The target was 8-oxo-dGTP diphosphatase from Corynebacterium.

Target sequence: MYDVCVAYLLAQSGDVECVLLGEKRRGLGSGKVVAPGGKLEPGESPRDAVVREVREETGIDLADVALEQVAVIEYRFPTKAEWNQRSFVFRAQGIDAEPSDTTELAARWCPTDDVPYGRMWSDAQSWVPAVLSGETGIHRAITFGPDLSTVSDNTIVSEGDGGNAE

Starting minibinder: MRAAIRGLRRIFNVLHYYYHQNRPSPEGFEEALRERPELARFVEAFKELVRRYGGDPEFRRVLASLLSSERYREFRPVLLRLVAEAR

This is the structural model for those sequences.
Amino acid sequence: MYDVCVAYLLAQSGDVECVLLGEKRRGLGSGKVVAPGGKLEPGESPRDAVVREVREETGIDLADVALEQVAVIEYRFPTKAEWNQRSFVFRAQGIDAEPSDTTELAARWCPTDDVPYGRMWSDAQSWVPAVLSGETGIHRAITFGPDLSTVSDNTIVSEGDGGNAE
Amino acid sequence: MRAAIRGLRRIFNVLHYYYHQNRPSPEGFEEALRERPELARFVEAFKELVRRYGGDPEFRRVLASLLSSERYREFRPVLLRLVAEAR
């Protein structure tokens, strides 16, 4: 099992709020629409990882941007355990930069009320709307079935099960 | 003028999102425009930027640069049509 990060970046087009999403071009989930992110490197904090990954995948520099960790999603794939991962989810608002296309991600600004959940991982609609609306403290354990696409279990993680060590 | 140029860059990106939602083609974009009120709003906002600022040399230069960029190459025929319709 490994750790990953993801950032839901928010910005305005006129008076319409948009989130940065893109088609993943390589790796796990290639062809799906995702927010920018990736694996943590050894010794790297989730915040540092998401800044690095967003810059690598989109060209957007988050060094001076207020990033808030708003969710932790624990993923299990019983029939493909090497995909087991924990995702640290960040949100940031007021992004002034525009993305560049990269070999990893073709990112575009998507209105938050018109997100293409049918092209995303099937669990996304169960928690991404809460992230986009500003909720925090989201902690889910999500299990995928043998097709690696259908959610077989989606539970809220209580304090005693996955508490952090602060 | 800086705000208009920022708005132009942003709205190119949003329109590009809609171009890729179904089938990335001029026909697919026209279909999406008929079916999605939100896209119609963005198309009109784009046309208004062009109508209001299209006489400014800096705005024209940025618009031309965006239209010719590799990022928007496949989308360019749709964008050119929208610019023409903004008259």

All structures and binding outcomes described here were computed rather than measured.

## Candidate 1: Y17F/Q21E

Binder Y17, in helix 1, lay against target R108, W109, C110, P111 and P116 and hydrogen-bonded to the D114 backbone. Binder Q21 only grazed target P116 and R119. Compared with the starting design, Y17F/Q21E produced tighter predicted binding and became the baseline.

F17 kept most of the ring's packing but lost target W109 and the hydrogen bond. E21 settled against target P116 and formed a salt bridge with R119. The new charge pair may have outweighed the lost hydroxyl, though neither swap was tested alone.

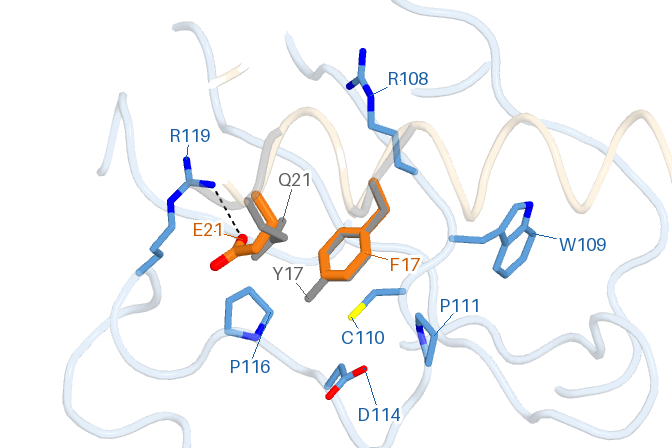
Y17F/Q21E, with old side chains in gray, new ones in orange, and target residues including P111, P116 and R119 in blue. In every panel, a dashed line is a polar contact in that particular model; the text counts only contacts that most of the models share.

## Candidate 2: N13Y/H20E

In the baseline, binder N13 hydrogen-bonded to target E98 and touched P99 and W109, while binder H20 rested on target R108. The N13Y/H20E variant showed greatly reduced predicted binding and was dropped.

It could not be placed reliably on the target. Tyrosine may have been too bulky for the asparagine's niche, but H20E could also have contributed.

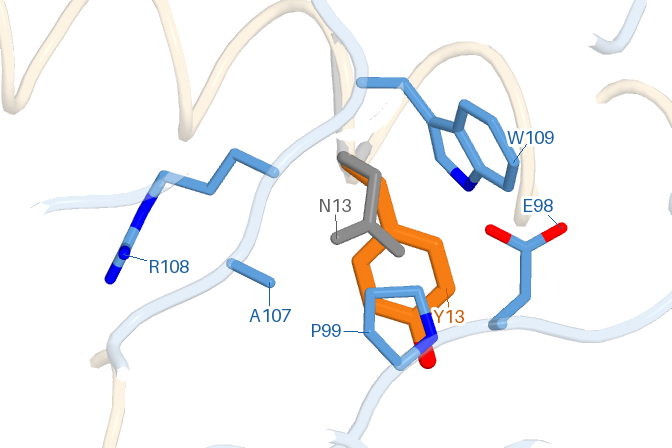
N13Y laid onto the earlier pose, near target E98, P99 and W109.

## Candidate 3: R71W

R71, in a binder loop, formed a salt bridge with target D101 and a hydrogen bond to the A107 backbone, although it sat near the positive R108. The computed verdict on R71W was a large loss in affinity, so R71 stayed.

No dependable bound structure emerged. Tryptophan would remove the repulsion but also the salt bridge, and its rigid ring probably suited this polar site poorly.

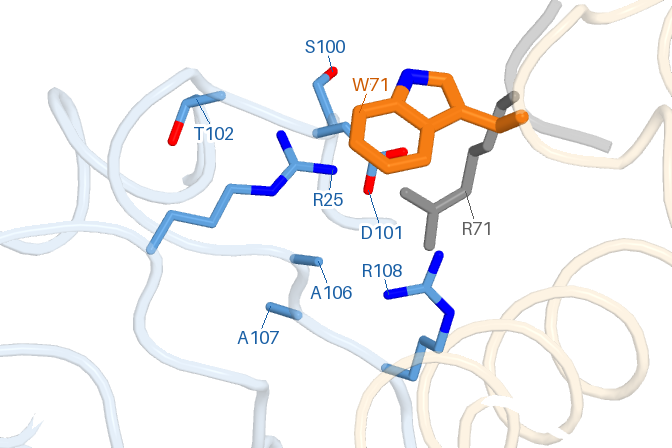
R71W laid onto the earlier pose, near target D101, A107 and R108.

## Candidate 4: R10Y/H16Y/F17E

Binder R10 hydrogen-bonded to the target backbone at Q12 and I95, lay against S13 and W109, and paired with E98. Binder H16 hydrogen-bonded to target R108, and binder F17 covered the target patch around P111 and P116. As a variant of the baseline, R10Y/H16Y/F17E was predicted to be a far weaker binder and was discarded.

Its position on the target was uncertain. Losing the arginine network and putting a charge on a largely nonpolar patch were both plausible causes.

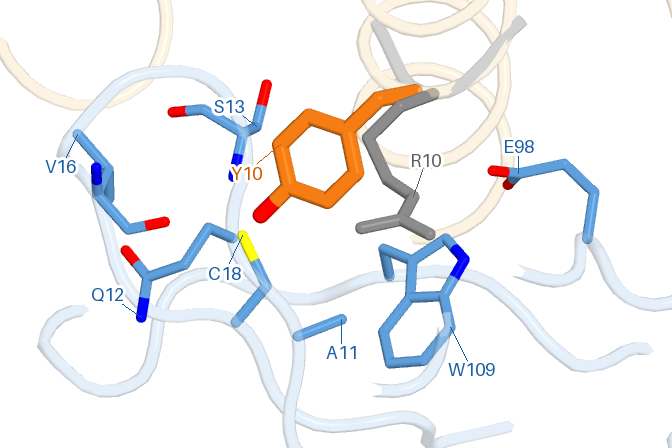
R10Y laid onto the earlier pose, near target Q12, E98 and W109.

## Candidate 5: F17Y/F42Y

Binder F17 contacted target R108, C110, P111 and P116, while F42, in binder helix 3, met target V16 and P111. In terms of modelled binding, F17Y/F42Y made the binder far inferior to the baseline, and both phenylalanines were retained.

The prediction gave no trustworthy complex. The starting design had accommodated Y17, which cast suspicion on a hydroxyl in the nonpolar surroundings of position 42, but F42Y was not tested separately.

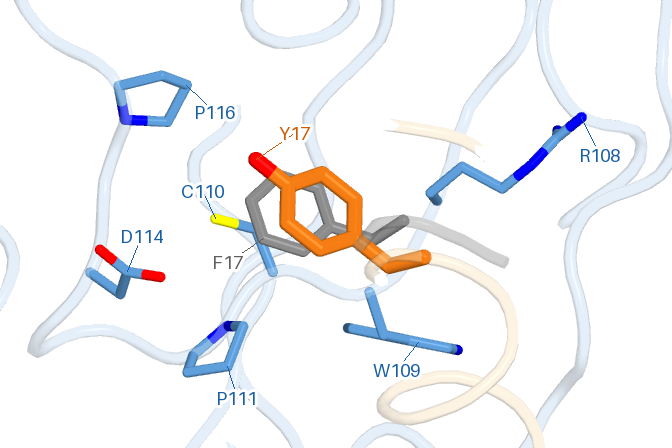
F17Y beside target C110, P111, D114 and P116.

## Candidate 6: R10Q

Binder R10 linked the target backbone at Q12 and I95 with the acidic side chain of E98. The R10Q variant was predicted to bind much less strongly and was not kept.

No convincing binding mode was found. Glutamine can donate hydrogen bonds but is shorter and neutral, so this single swap suggested that the site depended on arginine's reach, its charge, or both.

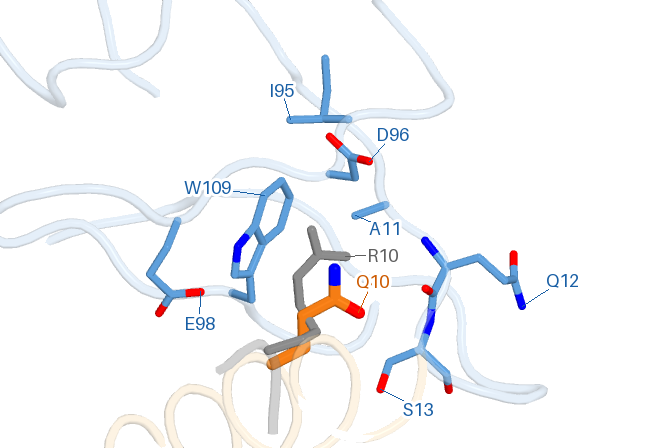
R10Q among target Q12, I95, E98 and W109.

## Candidate 7: H16D

Binder H16 leaned on target R108 and hydrogen-bonded to it. Compared with the baseline, H16D produced tighter computed binding and was carried forward with Y17F/Q21E.

D16 stayed against target R108 and now formed a salt bridge, probably a better match for arginine than a mostly neutral histidine offered. Elsewhere, binder N13 gained contact with target R108, binder V14 with target W109, and binder R71 hydrogen-bonded to the target's P99 backbone.

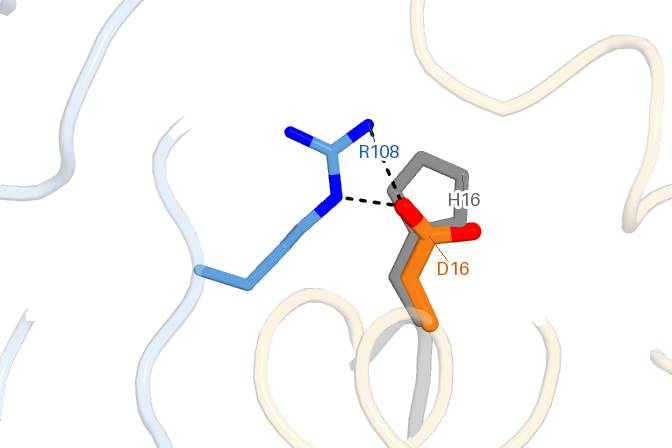
H16D beside target R108.

## Candidate 8: H20E

In the new baseline, binder H20 only brushed target R119. The H20E variant showed reduced predicted binding, so histidine remained.

E20 lay against target R108 without forming a salt bridge. The contacts did not explain the loss, although another acid near binder D16 and E21 may have crowded negative charge along the helix.

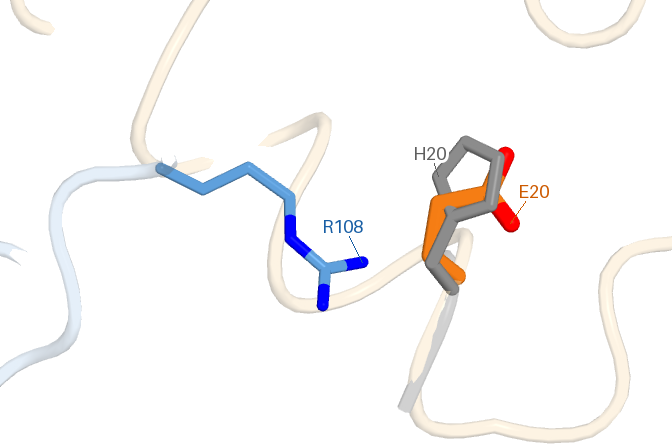
H20E beside target R108.

## Candidate 9: H20E/R41E

Binder H20 was in marginal contact with target R119, and R41, in binder helix 3, had no consistent target partner. The prediction for H20E/R41E was a large loss in affinity, and the baseline stood.

Unlike H20E alone, the pair had no reliable placement, suggesting that R41E added harm in this background. A glutamate there may have been repelled by nearby target D15.

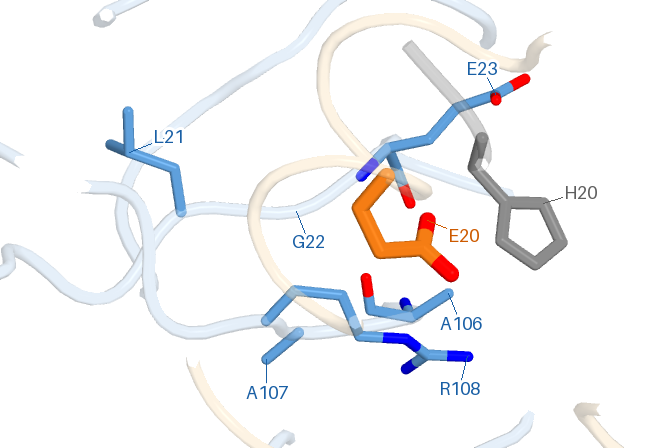
H20E laid onto the earlier pose, near target E23, A107 and R108.

## Candidate 10: H20E/R41E/F75I

Like R41, binder loop residue F75 made no lasting target contact, while H20 just reached target R119. Relative to the baseline, H20E/R41E/F75I was a far weaker binder in the model and was set aside.

Again the bound arrangement was unresolved. F75I did not rescue the other two swaps, and its own effect could not be read.

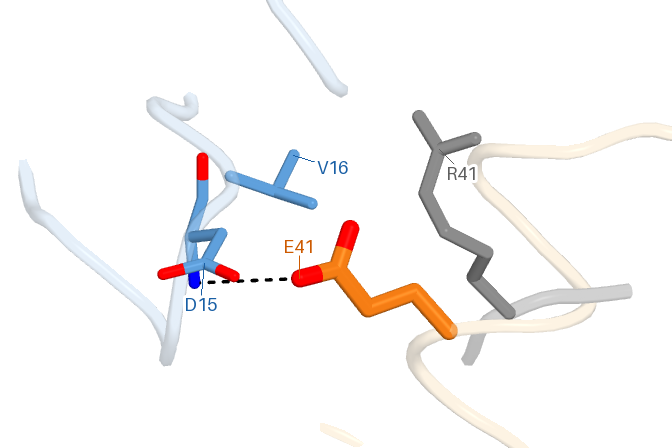
R41E near target D15 and V16.

## Candidate 11: R10P

Binder R10 reached from helix 1 to target E98, W109 and the backbone at Q12 and I95. For predicted binding, R10P left the design far inferior to the baseline, which was kept.

No credible complex resulted. Proline cannot supply arginine's polar contacts and tends to disrupt helices. Since helix-compatible glutamine had also fared badly, losing the side chain may have been enough.

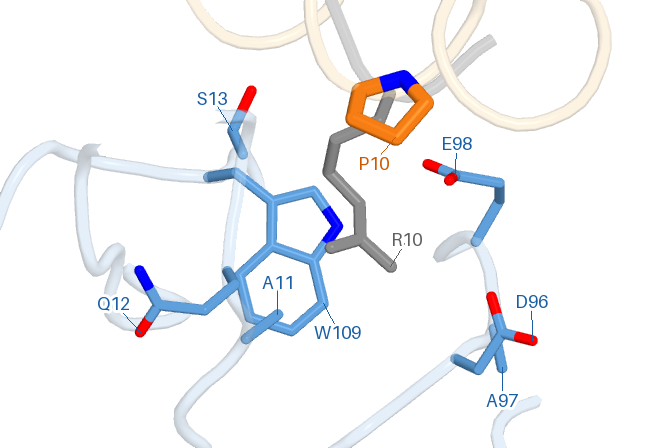
R10P near target Q12, E98 and W109.

## Candidate 12: R6H/R10E/F17I

Binder R6 skimmed target E98, binder R10 formed a salt bridge with it, and binder F17 lay across target R108, C110, P111 and P116. The R6H/R10E/F17I variant was expected to bind much less strongly and was dropped.

Its contacts could not be assigned with confidence. A negative charge facing target E98 was a likely problem, consistent with the other R10 swaps, but the accompanying changes may also have mattered.

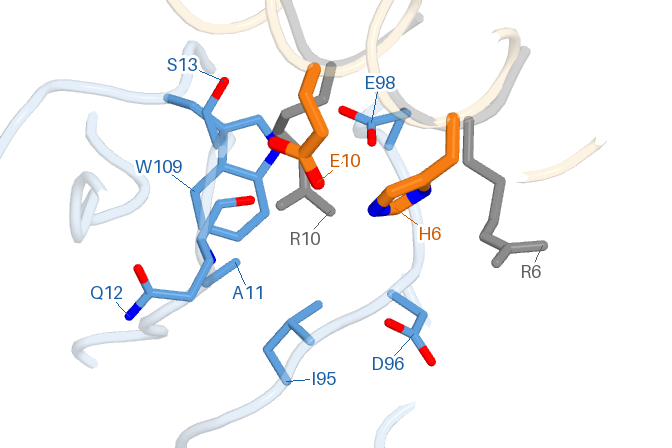
R6H/R10E laid onto the earlier pose, near target I95, D96 and E98.

## Candidate 13: V14E

Binder V14 nestled against target W109 and P111. Set against the baseline, V14E produced far looser predicted binding and was rejected.

The model found no well-defined pose. Burying a carboxylate against tryptophan and proline would strip away its water without offering a countercharge, which probably explained the loss.

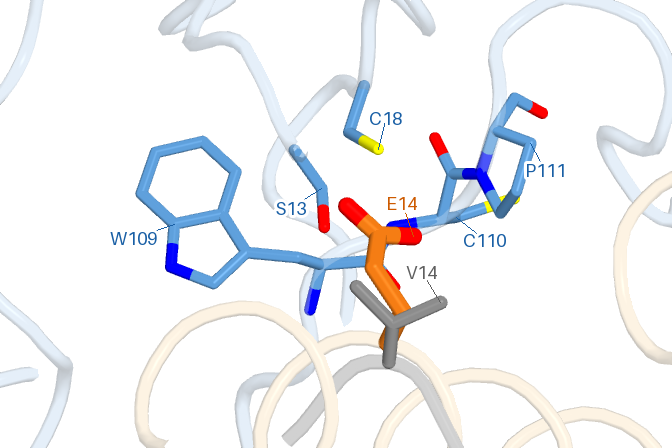
V14E laid onto the earlier pose, near target C18, W109 and P111.

## Candidate 14: E38S/L39A/E74D

E38, in binder helix 3, sat close to the similarly charged target D113. Binder L39 and E74 had no persistent target contacts. The E38S/L39A/E74D variant showed improved predicted binding and became the baseline.

S38 rested on target P111, A39 lightly touched target D114, and D74 still had no regular partner. Binder R41 gained a salt bridge with target D15. Binder R10 traded its hydrogen bond to the target's Q12 backbone for one to S13, and binder F42 left target P111. Relief of charge repulsion and a small resettling of helix 3 were plausible reasons, but no single swap could be credited.

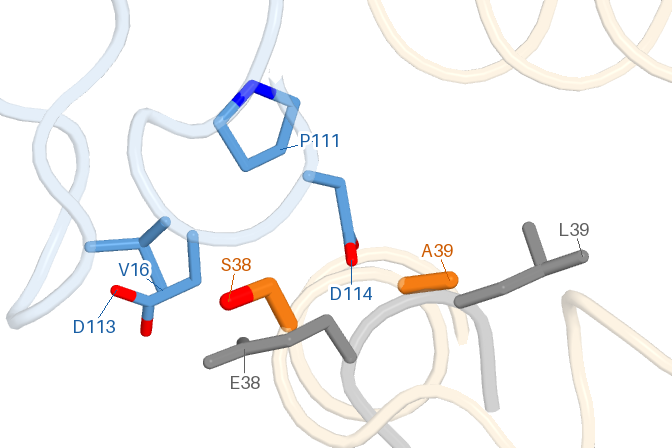
E38S/L39A near target V16, P111, D113 and D114.

## Candidate 15: V14I/L79M

Binder V14 still touched target W109 and P111, whereas L79, in binder helix 5, had no stable target contact. The V14I/L79M variant was predicted to bind about as strongly, and the baseline was unchanged.

I14 kept both contacts and also reached target C18, while M79 gained none. Binder R41 lost its packing against target D15 and V16, which may have offset any benefit. Position 14 appeared to tolerate a slightly larger nonpolar side chain.

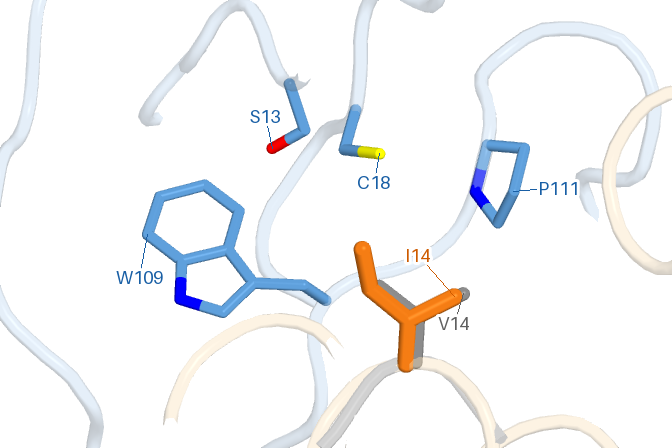
V14I among target S13, C18, W109 and P111.

## Final design and target preferences

The best design was candidate 14, which carried H16D/Y17F/Q21E/E38S/L39A/E74D and was predicted to bind far better than the starting design.

Final sequence: MRAAIRGLRRIFNVLDFYYHENRPSPEGFEEALRERPSAARFVEAFKELVRRYGGDPEFRRVLASLLSSERYRDFRPVLLRLVAEAR

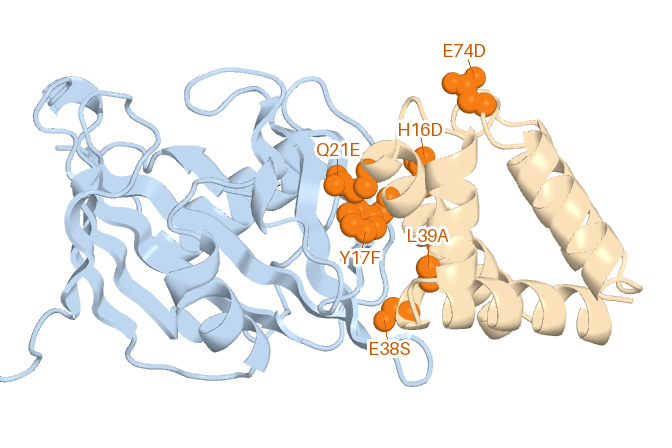
The final complex, with the target in pale blue, the binder in pale orange, and side chains changed from the start as orange spheres.

The predictions favored an interface carried by binder helix 1. Position 10 called for arginine, which paired with target E98 and hydrogen-bonded to S13 and the I95 backbone. The target surface spanning W109, P111 and P116 suited valine or isoleucine at binder position 14 and an aromatic ring at 17. Alongside them, binder N13 and Y18 hydrogen-bonded to the target's W109 backbone and D114, respectively, and binder F42 covered target V16 and C18.

Around this core, the models favored complementary charges: binder D16 and E21 facing target R108 and R119, and binder R6, R36, R41 and R71 facing target D96, D114, D15 and D101. A small neutral residue at binder position 38 was part of a favorable combination.

The predictions argued against replacing binder R10, exchanging R71 for tryptophan, or placing glutamate at 14 or 20, and probably at 41. Tyrosine at 13 or 42 and nonaromatic residues at 17 were also suspect, though they appeared only alongside other swaps.